Side-chain substitutions in a minibinder against a Sphingomonas DUF3168 protein

The target was a DUF3168 domain-containing protein from Sphingomonas, and the sequence used may represent a single domain of it. The binding site combined a stretch of strand surface with neighbouring loops, and the binder was a helical miniprotein of 94 residues.

Target sequence: MSAQGAVEAALMAALKGHAALTGATNGVLLAGTGRATPPYVRLGESIAADWGTKDARGREIRVAVTLVDQGESAVRLHRLMAMAEEAIEGMARDADGWRLASIAFLRSRVMRDAAREWSGMIEYRVRAIETPPGP

Starting binder sequence: SAEKKLKKIAKKYKKKLKKAPKSERSKIMKEFAKELVKEVKKVAGGSEDVEDYIEAAEVFLDEYTKRAEFIGKKYAEKIIDILLNFMLKAIKEL

In silico complex, binder last:
């Protein structure tokens, strides 16, 4: 499994496994899918770069999660974003042949998409190292 | 330089492992990792990037300590080189 695939799977599992986030939203969608009834969570596209040594494969993965909400204000969106950050930071550190060395917040952005629609995008950097093969 | 010092530490510990009984290999490897980290932090500090390389190196240290009594000297020396290379990366990120 690629580090990028392993991290995306770990991220999906963490979002779906977060009870407060799951209870407060109408689902977690994959990147590139359409809409659900707000509030919902969508995985963004990820970007992988080299982060290893000559002796060990490593990848730096930038991931994004978008929350979409409806309402007069962004108050509920901010609560959902806090839940999503907690879920992302709780990702399993062992993922399908990779060890996650770090999970670091990069940035977030809140946008008003329409009169009563709000979205928040959260970006994280995940650094992964390939687990050594056994002897 | 810091690079030369780290390499000298690696050579010292390869010699220690060569002379040590199998039961001591895990302890010696842990001592090596501690000495490397100490020297890296003197030069590069404790930035997030440095800590990430230390965490990556700990993956290989942990795997080695689980198996130290069952694997050969060549594998132990390979682990020393892997740990060294992570620490060399940490100081080059300055």
């Amino acid at each position: 499994m690629s580090a990028q695939g392993a991290v995306e799977a770990a991220l999906m599992a963490a979002l779906k496994g977060h009870a407060a986030l799951t209870g407060a939203t109408n689902g977690v969608l994959l990147a590139g899918t359409g809409r659900a009834t707000p509030p919902y969570v969508r995985l963004g596209e990820s970007i992988a770069a080299d982060w290893g040594t000559k002796d060990a494969r490593g990848r730096e993965i930038r991931v994004a999660v978008t929350l979409v909400d409806q309402g007069e204000s962004a108050v509920r969106l901010h609560r959902l974003m806090a839940m999503a950050e907690e879920a992302i930071e709780g990702m399993a550190r062992d993922a399908d042949g990779w060890r996650l060395a770090s999970i670091a917040f990069l940035r977030s952005r809140v946008m008003r998409d329409a009169a009563r629609e709000w979205s928040g995008m959260i970006e994280y950097r995940v650094r992964a190292i390939e687990t050594p093969p056994g002897p | 330089s810091a690079e030369k010092k780290l390499k000298k530490i690696a050579k010292k510990y390869k010699k220690k492992l060569k002379k040590a009984p199998k039961s001591e290999r895990s302890k010696i490897m842990k001592e090596f990792a501690k000495e490397l980290v100490k020297e890296v932090k003197k030069v590069a500090g404790g930035s997030e990037d440095v800590e990430d390389y230390i965490e990556a190196a700990e993956v290989f240290l942990d795997e080695y300590t689980k198996r130290a009594e069952f694997i050969g000297k060549k594998y132990a020396e390979k682990i020393i080189d892997i740990l060294l290379n992570f620490m060399l990366k940490a100081i080059k990120e300055l």

The target's strands contributed Arg99, Ala101, Ser102, Arg125, Arg127 and Ile129, while its loops supplied Trp51 to Ala56 and Thr131 to Pro135. The binder met this surface mainly through its third and fourth helices. All structures and binding outcomes described here were computed, and none was measured. Each candidate was made from, and compared with, the best design up to that point, called the reference.

The first candidate, with valine in place of Glu55 in the binder's third helix, ranked about level with the starting design. Glutamate had formed a salt bridge with target Arg99 and rested against target Ala101. Valine kept only the contact with Ala101, so the charge pair appeared dispensable or was offset by a more nonpolar fit. The reference was unchanged.

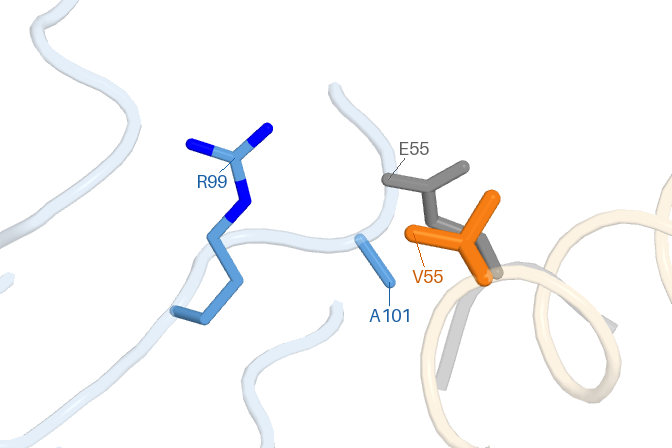
Valine in place of binder Glu55 near target Arg99 and Ala101, with the old side chain in gray, the new one in orange and the target's residues in blue. Throughout, dashed lines are the polar contacts of just the one model drawn; some don't hold up in repeat predictions, and the text doesn't count them.

With proline in place of Asp52, in the same helix, the modelled interface deteriorated. The aspartate had lain against target Trp51, hydrogen-bonded to Ser102 and paired with both Arg125 and Arg127. Proline touched Trp51 and Ser102 but could supply neither the charge nor the hydrogen bond. The salt bridges of binder Glu48 and Asp49 also disappeared, suggesting that the whole acidic end of the helix had been disturbed.

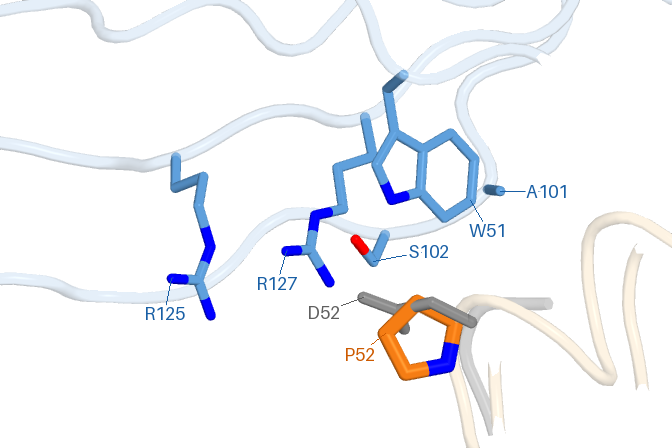
Proline in place of binder Asp52, with target Trp51, Ser102, Arg125 and Arg127.

Glutamine in place of Phe86, in the fourth helix, was expected to reduce affinity. The phenyl ring had covered target Thr53, Ala56 and Ile129, which glutamine only grazed, and binder Glu55 lost its salt bridge as well. A flexible polar side chain was probably a poor match for this largely nonpolar patch.

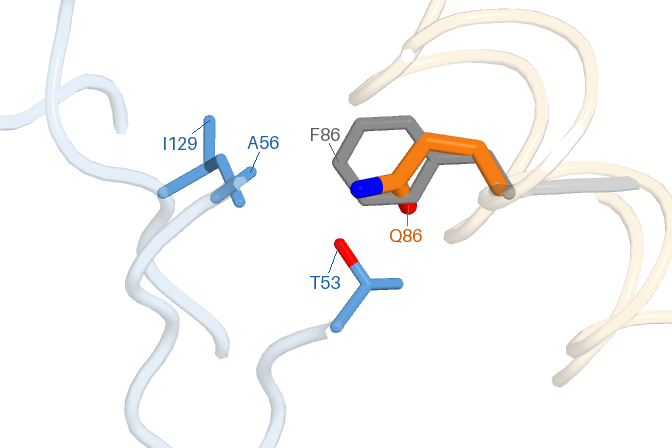
Glutamine in place of binder Phe86, with target Thr53, Ala56 and Ile129.

A candidate with histidine in place of the adjacent Asn85 came out behind in the prediction. Asparagine had leaned on target Thr53 and hydrogen-bonded to Asp55. Histidine preserved a hydrogen bond to Asp55 but lay against that residue and Lys54 instead. Leaving Thr53 may have mattered, although the contacts offered no clear explanation.

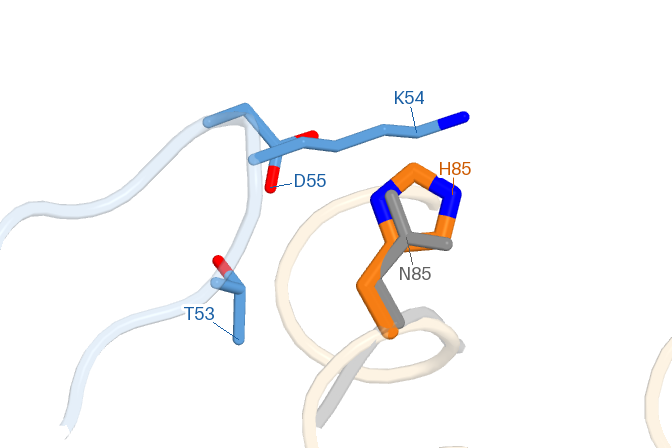
Histidine in place of binder Asn85, with target Thr53, Lys54 and Asp55.

Leucine in place of Phe60, in the third helix, ranked lower than the reference. Phenylalanine had spanned target Ala56, Ile129 and Pro132, whereas leucine reached only Ile129. Binder Arg67 gained a contact with Pro132 and binder Asp49 a salt bridge with target Arg125, evidently without making up the difference. The position seemed to need the reach of a ring as well as hydrophobicity.

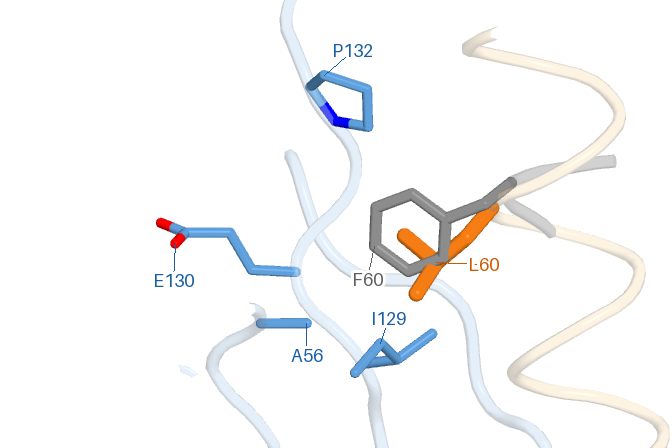
Leucine in place of binder Phe60, with target Ala56, Ile129 and Pro132.

With tryptophan in place of Tyr53, also in the third helix, the modelled interface improved. Tyrosine had both touched and hydrogen-bonded to target Trp51. Tryptophan gave up the hydrogen bond but extended over Gly52 as well as Trp51. Glycine leaves the backbone exposed to a flat ring, and the broader coverage plausibly outweighed the lost bond. This candidate became the reference.

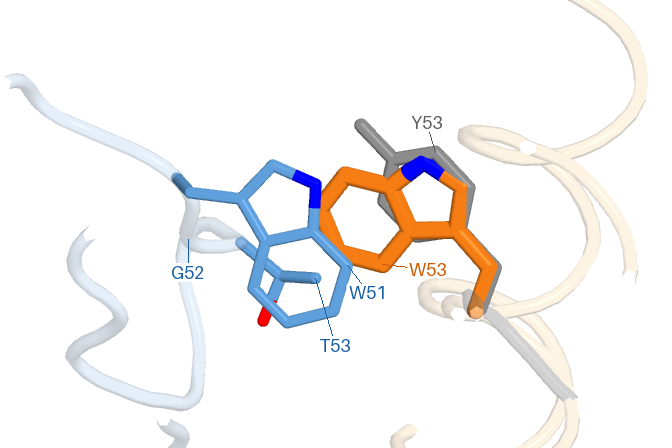
Tryptophan in place of binder Tyr53, with target Trp51, Gly52 and Thr53.

Asparagine in place of the binder's Ala56, one helical turn further on, was expected to make a much weaker binder. Alanine had fitted against target Trp51 and Ile129. The binder now shifted, and asparagine hydrogen-bonded to target Arg99 and the backbone of Ala101, while binder Asp52 lost its hold on Trp51 and Ser102. The original pose apparently had no room for the larger, polar group.

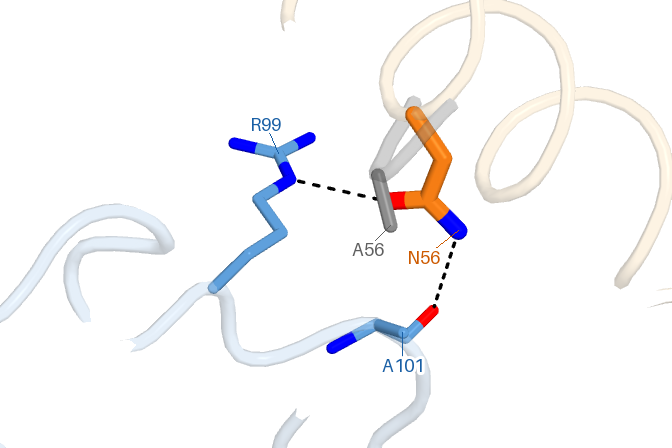
Asparagine in place of binder Ala56 near target Arg99 and Ala101, with the old binder laid onto the new pose.

A candidate carrying aspartate in place of Val59, in the third helix, ranked far lower. Valine had lain against target Arg99 and Ile129. Aspartate formed a salt bridge with Arg99 but left Ile129, and the binder moved, again separating its Asp52 from target Trp51 and Ser102. The new charge pair seemed a poor exchange for nonpolar packing in the middle of the site.

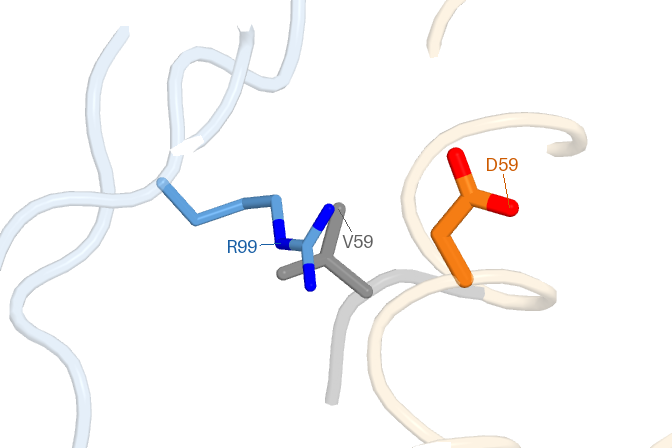
Aspartate in place of binder Val59 near target Arg99, with the old binder laid onto the new pose.

Aspartate in place of Phe60 came out far behind in the prediction. In the current reference, the ring rested on target Ala56 and Pro132, but the candidate could not be placed on the target with confidence. Together with the leucine result, this suggested that shortening the side chain was costly and that adding a charge beside nonpolar residues was costlier still.

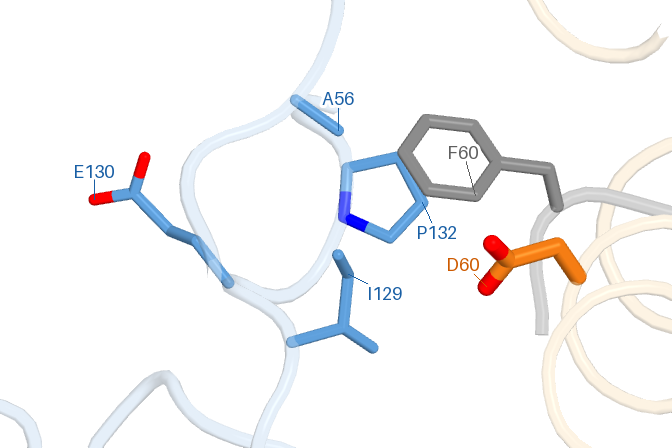
Aspartate in place of binder Phe60, laid onto the earlier design's pose, with target Ala56, Ile129 and Pro132.

When proline in place of Glu48 was combined with tyrosine in place of Trp53, the modelled interface deteriorated sharply. Glu48, early in the third helix, had paired with target Arg125, whereas proline made no consistent contact. Tyrosine recovered its hydrogen bond to target Trp51 but did not cover Gly52. Tyrosine had already ranked below tryptophan, and the size of this drop hinted at a further cost from proline.

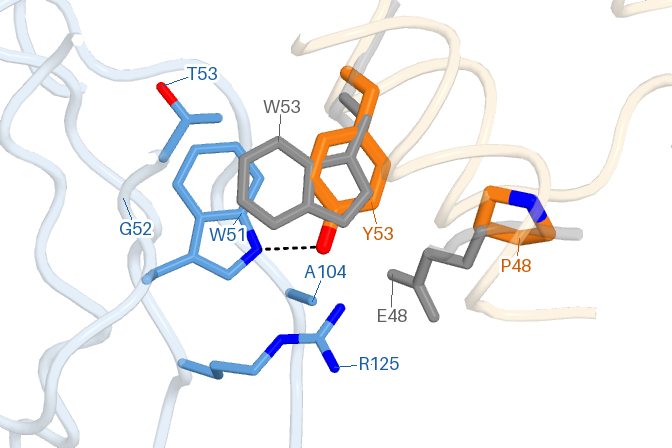
Proline in place of binder Glu48 and tyrosine in place of Trp53, with target Trp51, Gly52 and Arg125.

Glutamine in place of Trp53, together with threonine in place of Arg67 at the far end of the third helix, was expected to reduce affinity greatly. Glutamine retained target Trp51 but lost Gly52, and threonine retained target Pro135 but lost Gly134. Both loops were thus less well covered, although the separate cost of each substitution remained unknown.

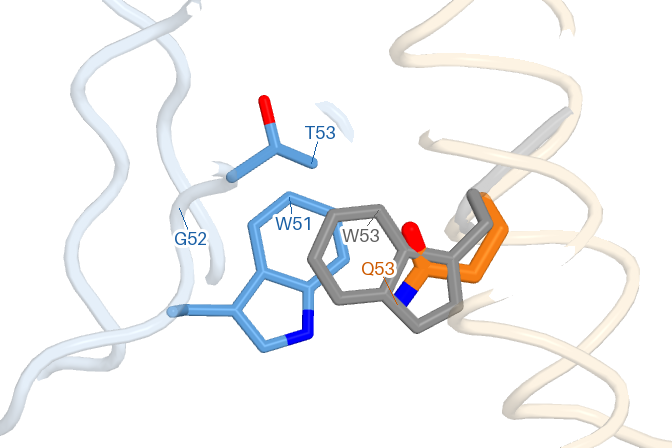
Glutamine in place of binder Trp53, with target Trp51, Gly52 and Thr53.

Valine in place of Glu55, now tested alongside Trp53, came out ahead in the prediction. In this reference the glutamate touched target Ala101 without pairing with Arg99, and valine kept that contact. The contacts alone did not explain the gain, but with no salt bridge left to lose, a nonpolar neighbour may have suited the alanine better. A substitution that had earlier been neutral was therefore carried forward in the new reference.

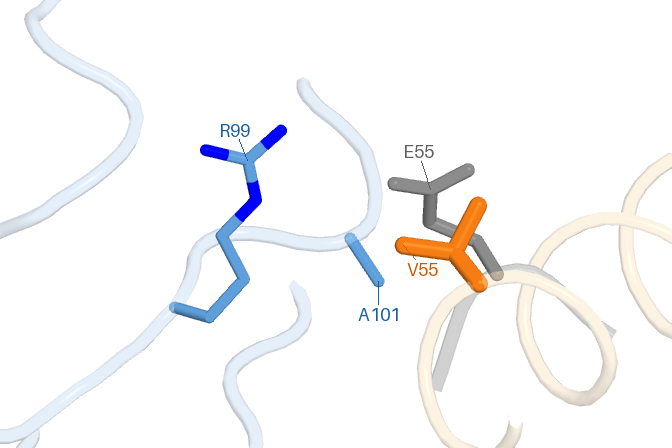
Valine in place of binder Glu55, with target Arg99 and Ala101.

With proline in place of the binder's Ala56, the candidate ranked much lower. Alanine had touched target Ile129, while proline met Trp51 instead. Binder Asp52 lost its contact with target Trp51, and binder Trp53 its contact with Gly52. Proline is bulkier than alanine and lacks the backbone hydrogen needed within a helix, and either property could have upset the close fit.

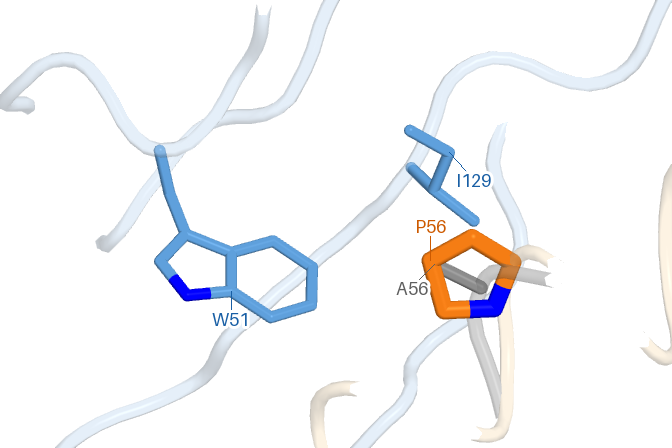
Proline in place of binder Ala56, with target Trp51 and Ile129.

Phenylalanine in place of Glu63 and asparagine in place of Arg67, both in the third helix, were together expected to enhance affinity. Glutamate had touched only target Pro132, whereas phenylalanine lay across Pro132 and Gly134. Asparagine met target Pro135, as arginine had. Aromatic rings often stack well on proline, which made the phenylalanine a plausible source of the gain, but neither substitution was tested alone. Both passed into the new reference.

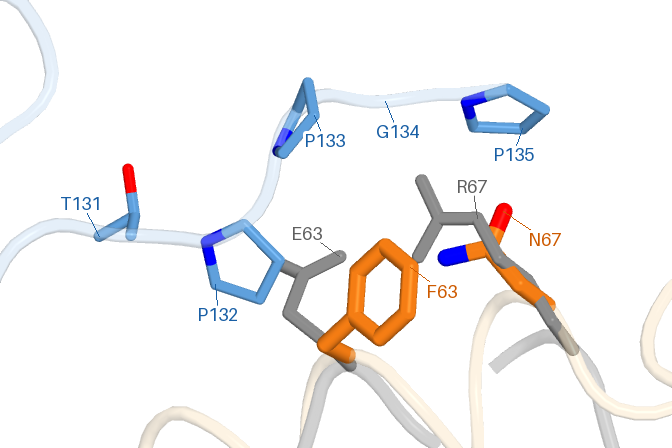
Phenylalanine in place of binder Glu63 and asparagine in place of Arg67, with target Thr131 to Pro135.

Arginine in place of the binder's Ala56 was expected to give a far weaker binder. The small contact with target Ile129 gave way to a complex with no reliable arrangement. Asparagine, proline and arginine differ widely in chemistry but are all larger than alanine, so lack of space was the simplest reading of the three results.

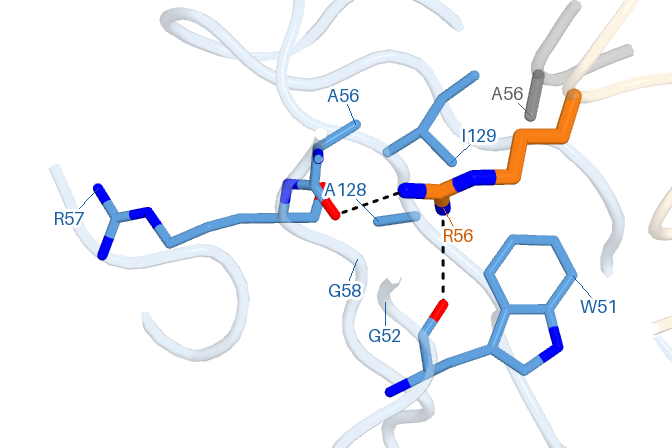
Arginine in place of binder Ala56, with target Trp51, Ala56, Arg57 and Ile129.

Placing tyrosine in place of both Phe63 and Phe86 left the candidate behind in the prediction. Binder Tyr63 stayed on target Pro132 and hydrogen-bonded to the backbone of Pro133, but lost Gly134. Binder Tyr86 kept target Thr53 while losing Ala56 and Ile129. Binder Trp53 and Val59 also slipped off target Gly52 and Thr131, respectively. The added hydroxyl groups seemed to cost more in packing than they returned in hydrogen bonding.

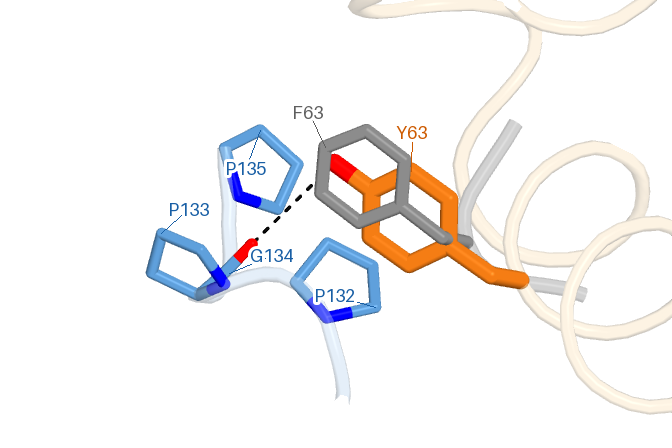
Tyrosine in place of binder Phe63, with target Pro132 to Pro135.

Methionine in place of Phe63, paired with tyrosine in place of Phe86, also ranked lower. Methionine reached target Pro132 but not Gly134, and tyrosine reached target Thr53 and Ala56 but not Ile129. Binder Phe60 picked up Ile129, while binder Val59 lost target Thr131. The tyrosine shared with the preceding candidate may have been unsuited to its nonpolar surroundings, but position 63 had changed in both cases and could equally have contributed.

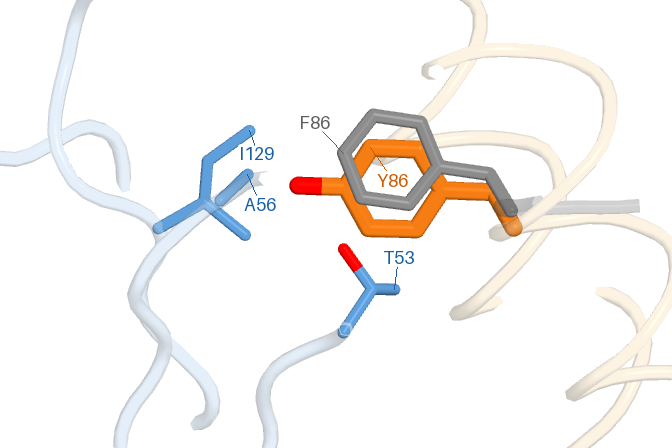
Tyrosine in place of binder Phe86, with target Thr53, Ala56 and Ile129.

With leucine in place of Asp52 and isoleucine in place of Trp53, the modelled interface deteriorated severely, and no dependable pose emerged. Aspartate had bonded to target Ser102 and Arg127, and tryptophan had covered target Trp51 and Gly52. Two aliphatic side chains could presumably reproduce neither the polar anchor nor the broad ring, though their effects could not be separated.

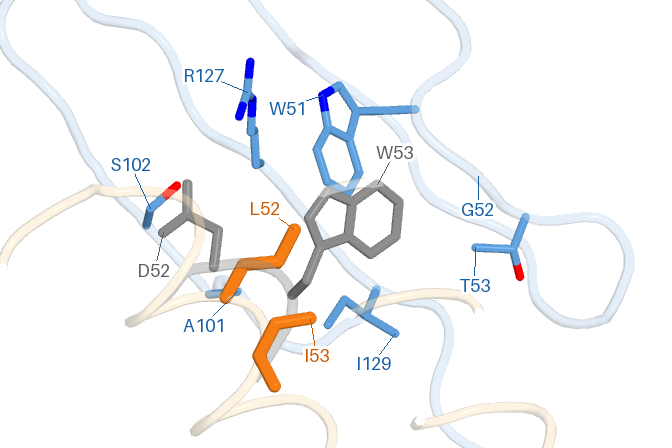
Leucine in place of binder Asp52 and isoleucine in place of Trp53, with target Trp51, Gly52, Ser102 and Arg127.

Tryptophan in place of Asp52, combined with tyrosine in place of Phe86, ranked far below the reference. The position of the binder was again uncertain, so no new contacts could be assigned. Tryptophan put a bulky, uncharged ring where aspartate had engaged target Ser102 and Arg127, and tyrosine altered the ring that had covered target Thr53, Ala56 and Ile129. Earlier candidates with Tyr86 had kept a pose, which pointed towards position 52 without proving it responsible.

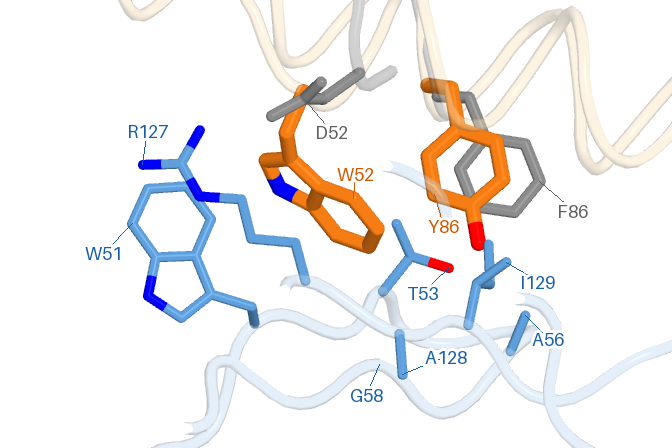
Tryptophan in place of binder Asp52 and tyrosine in place of Phe86, with target Trp51, Thr53, Arg127 and Ile129.

The best design overall carried tryptophan in place of Tyr53, valine in place of Glu55, phenylalanine in place of Glu63 and asparagine in place of Arg67. It ranked far higher than the starting design, and its interface was predicted with confidence.

Final binder sequence: SAEKKLKKIAKKYKKKLKKAPKSERSKIMKEFAKELVKEVKKVAGGSEDVEDWIVAAEVFLDFYTKNAEFIGKKYAEKIIDILLNFMLKAIKEL

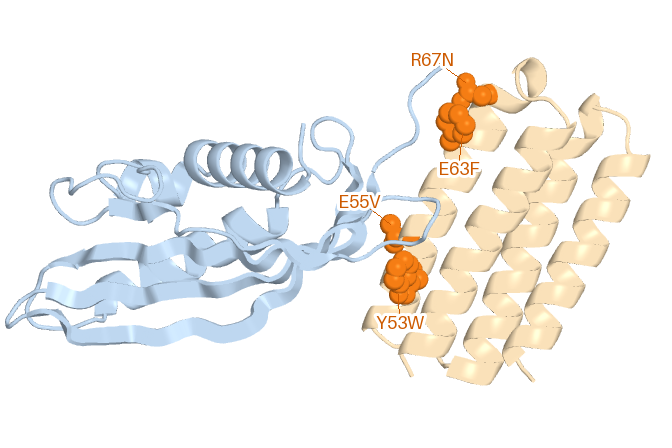
The whole final complex, with the target in pale blue, the binder in pale orange and the side chains that differ from the start as orange spheres.

Taken together, the predictions favored a binder with an acidic end, a closely fitted nonpolar middle and aromatic rings over the target's loops. At the acidic end, binder Glu48, Asp49 and Asp52 met target Arg125 and Arg127, with Asp52 also hydrogen-bonding to Ser102. Every candidate that replaced Asp52 ranked lower, although only proline was tested there alone. In the middle, the predictions favored alanine at binder position 56 and valine at 59, both against target Ile129, and, once Trp53 was present, valine at 55 against target Ala101.

Over the loops, the preferred binder side chains were tryptophan at 53 on target Trp51 and Gly52, phenylalanine at 60 on Ala56 and Pro132, and phenylalanine at 86 on Thr53, Ala56 and Ile129. Phenylalanine at 63 and asparagine at 67 were favored as a pair along target Pro132 to Pro135, and asparagine at 85 was preferred to histidine beside target Asp55. The predictions argued against proline at the third-helix positions tried, enlargement of binder Ala56, negative charge at 59 or 60, and smaller or more polar replacements for the aromatic rings. A new hydrogen bond or salt bridge did not rescue any candidate that had given up close nonpolar packing to form it.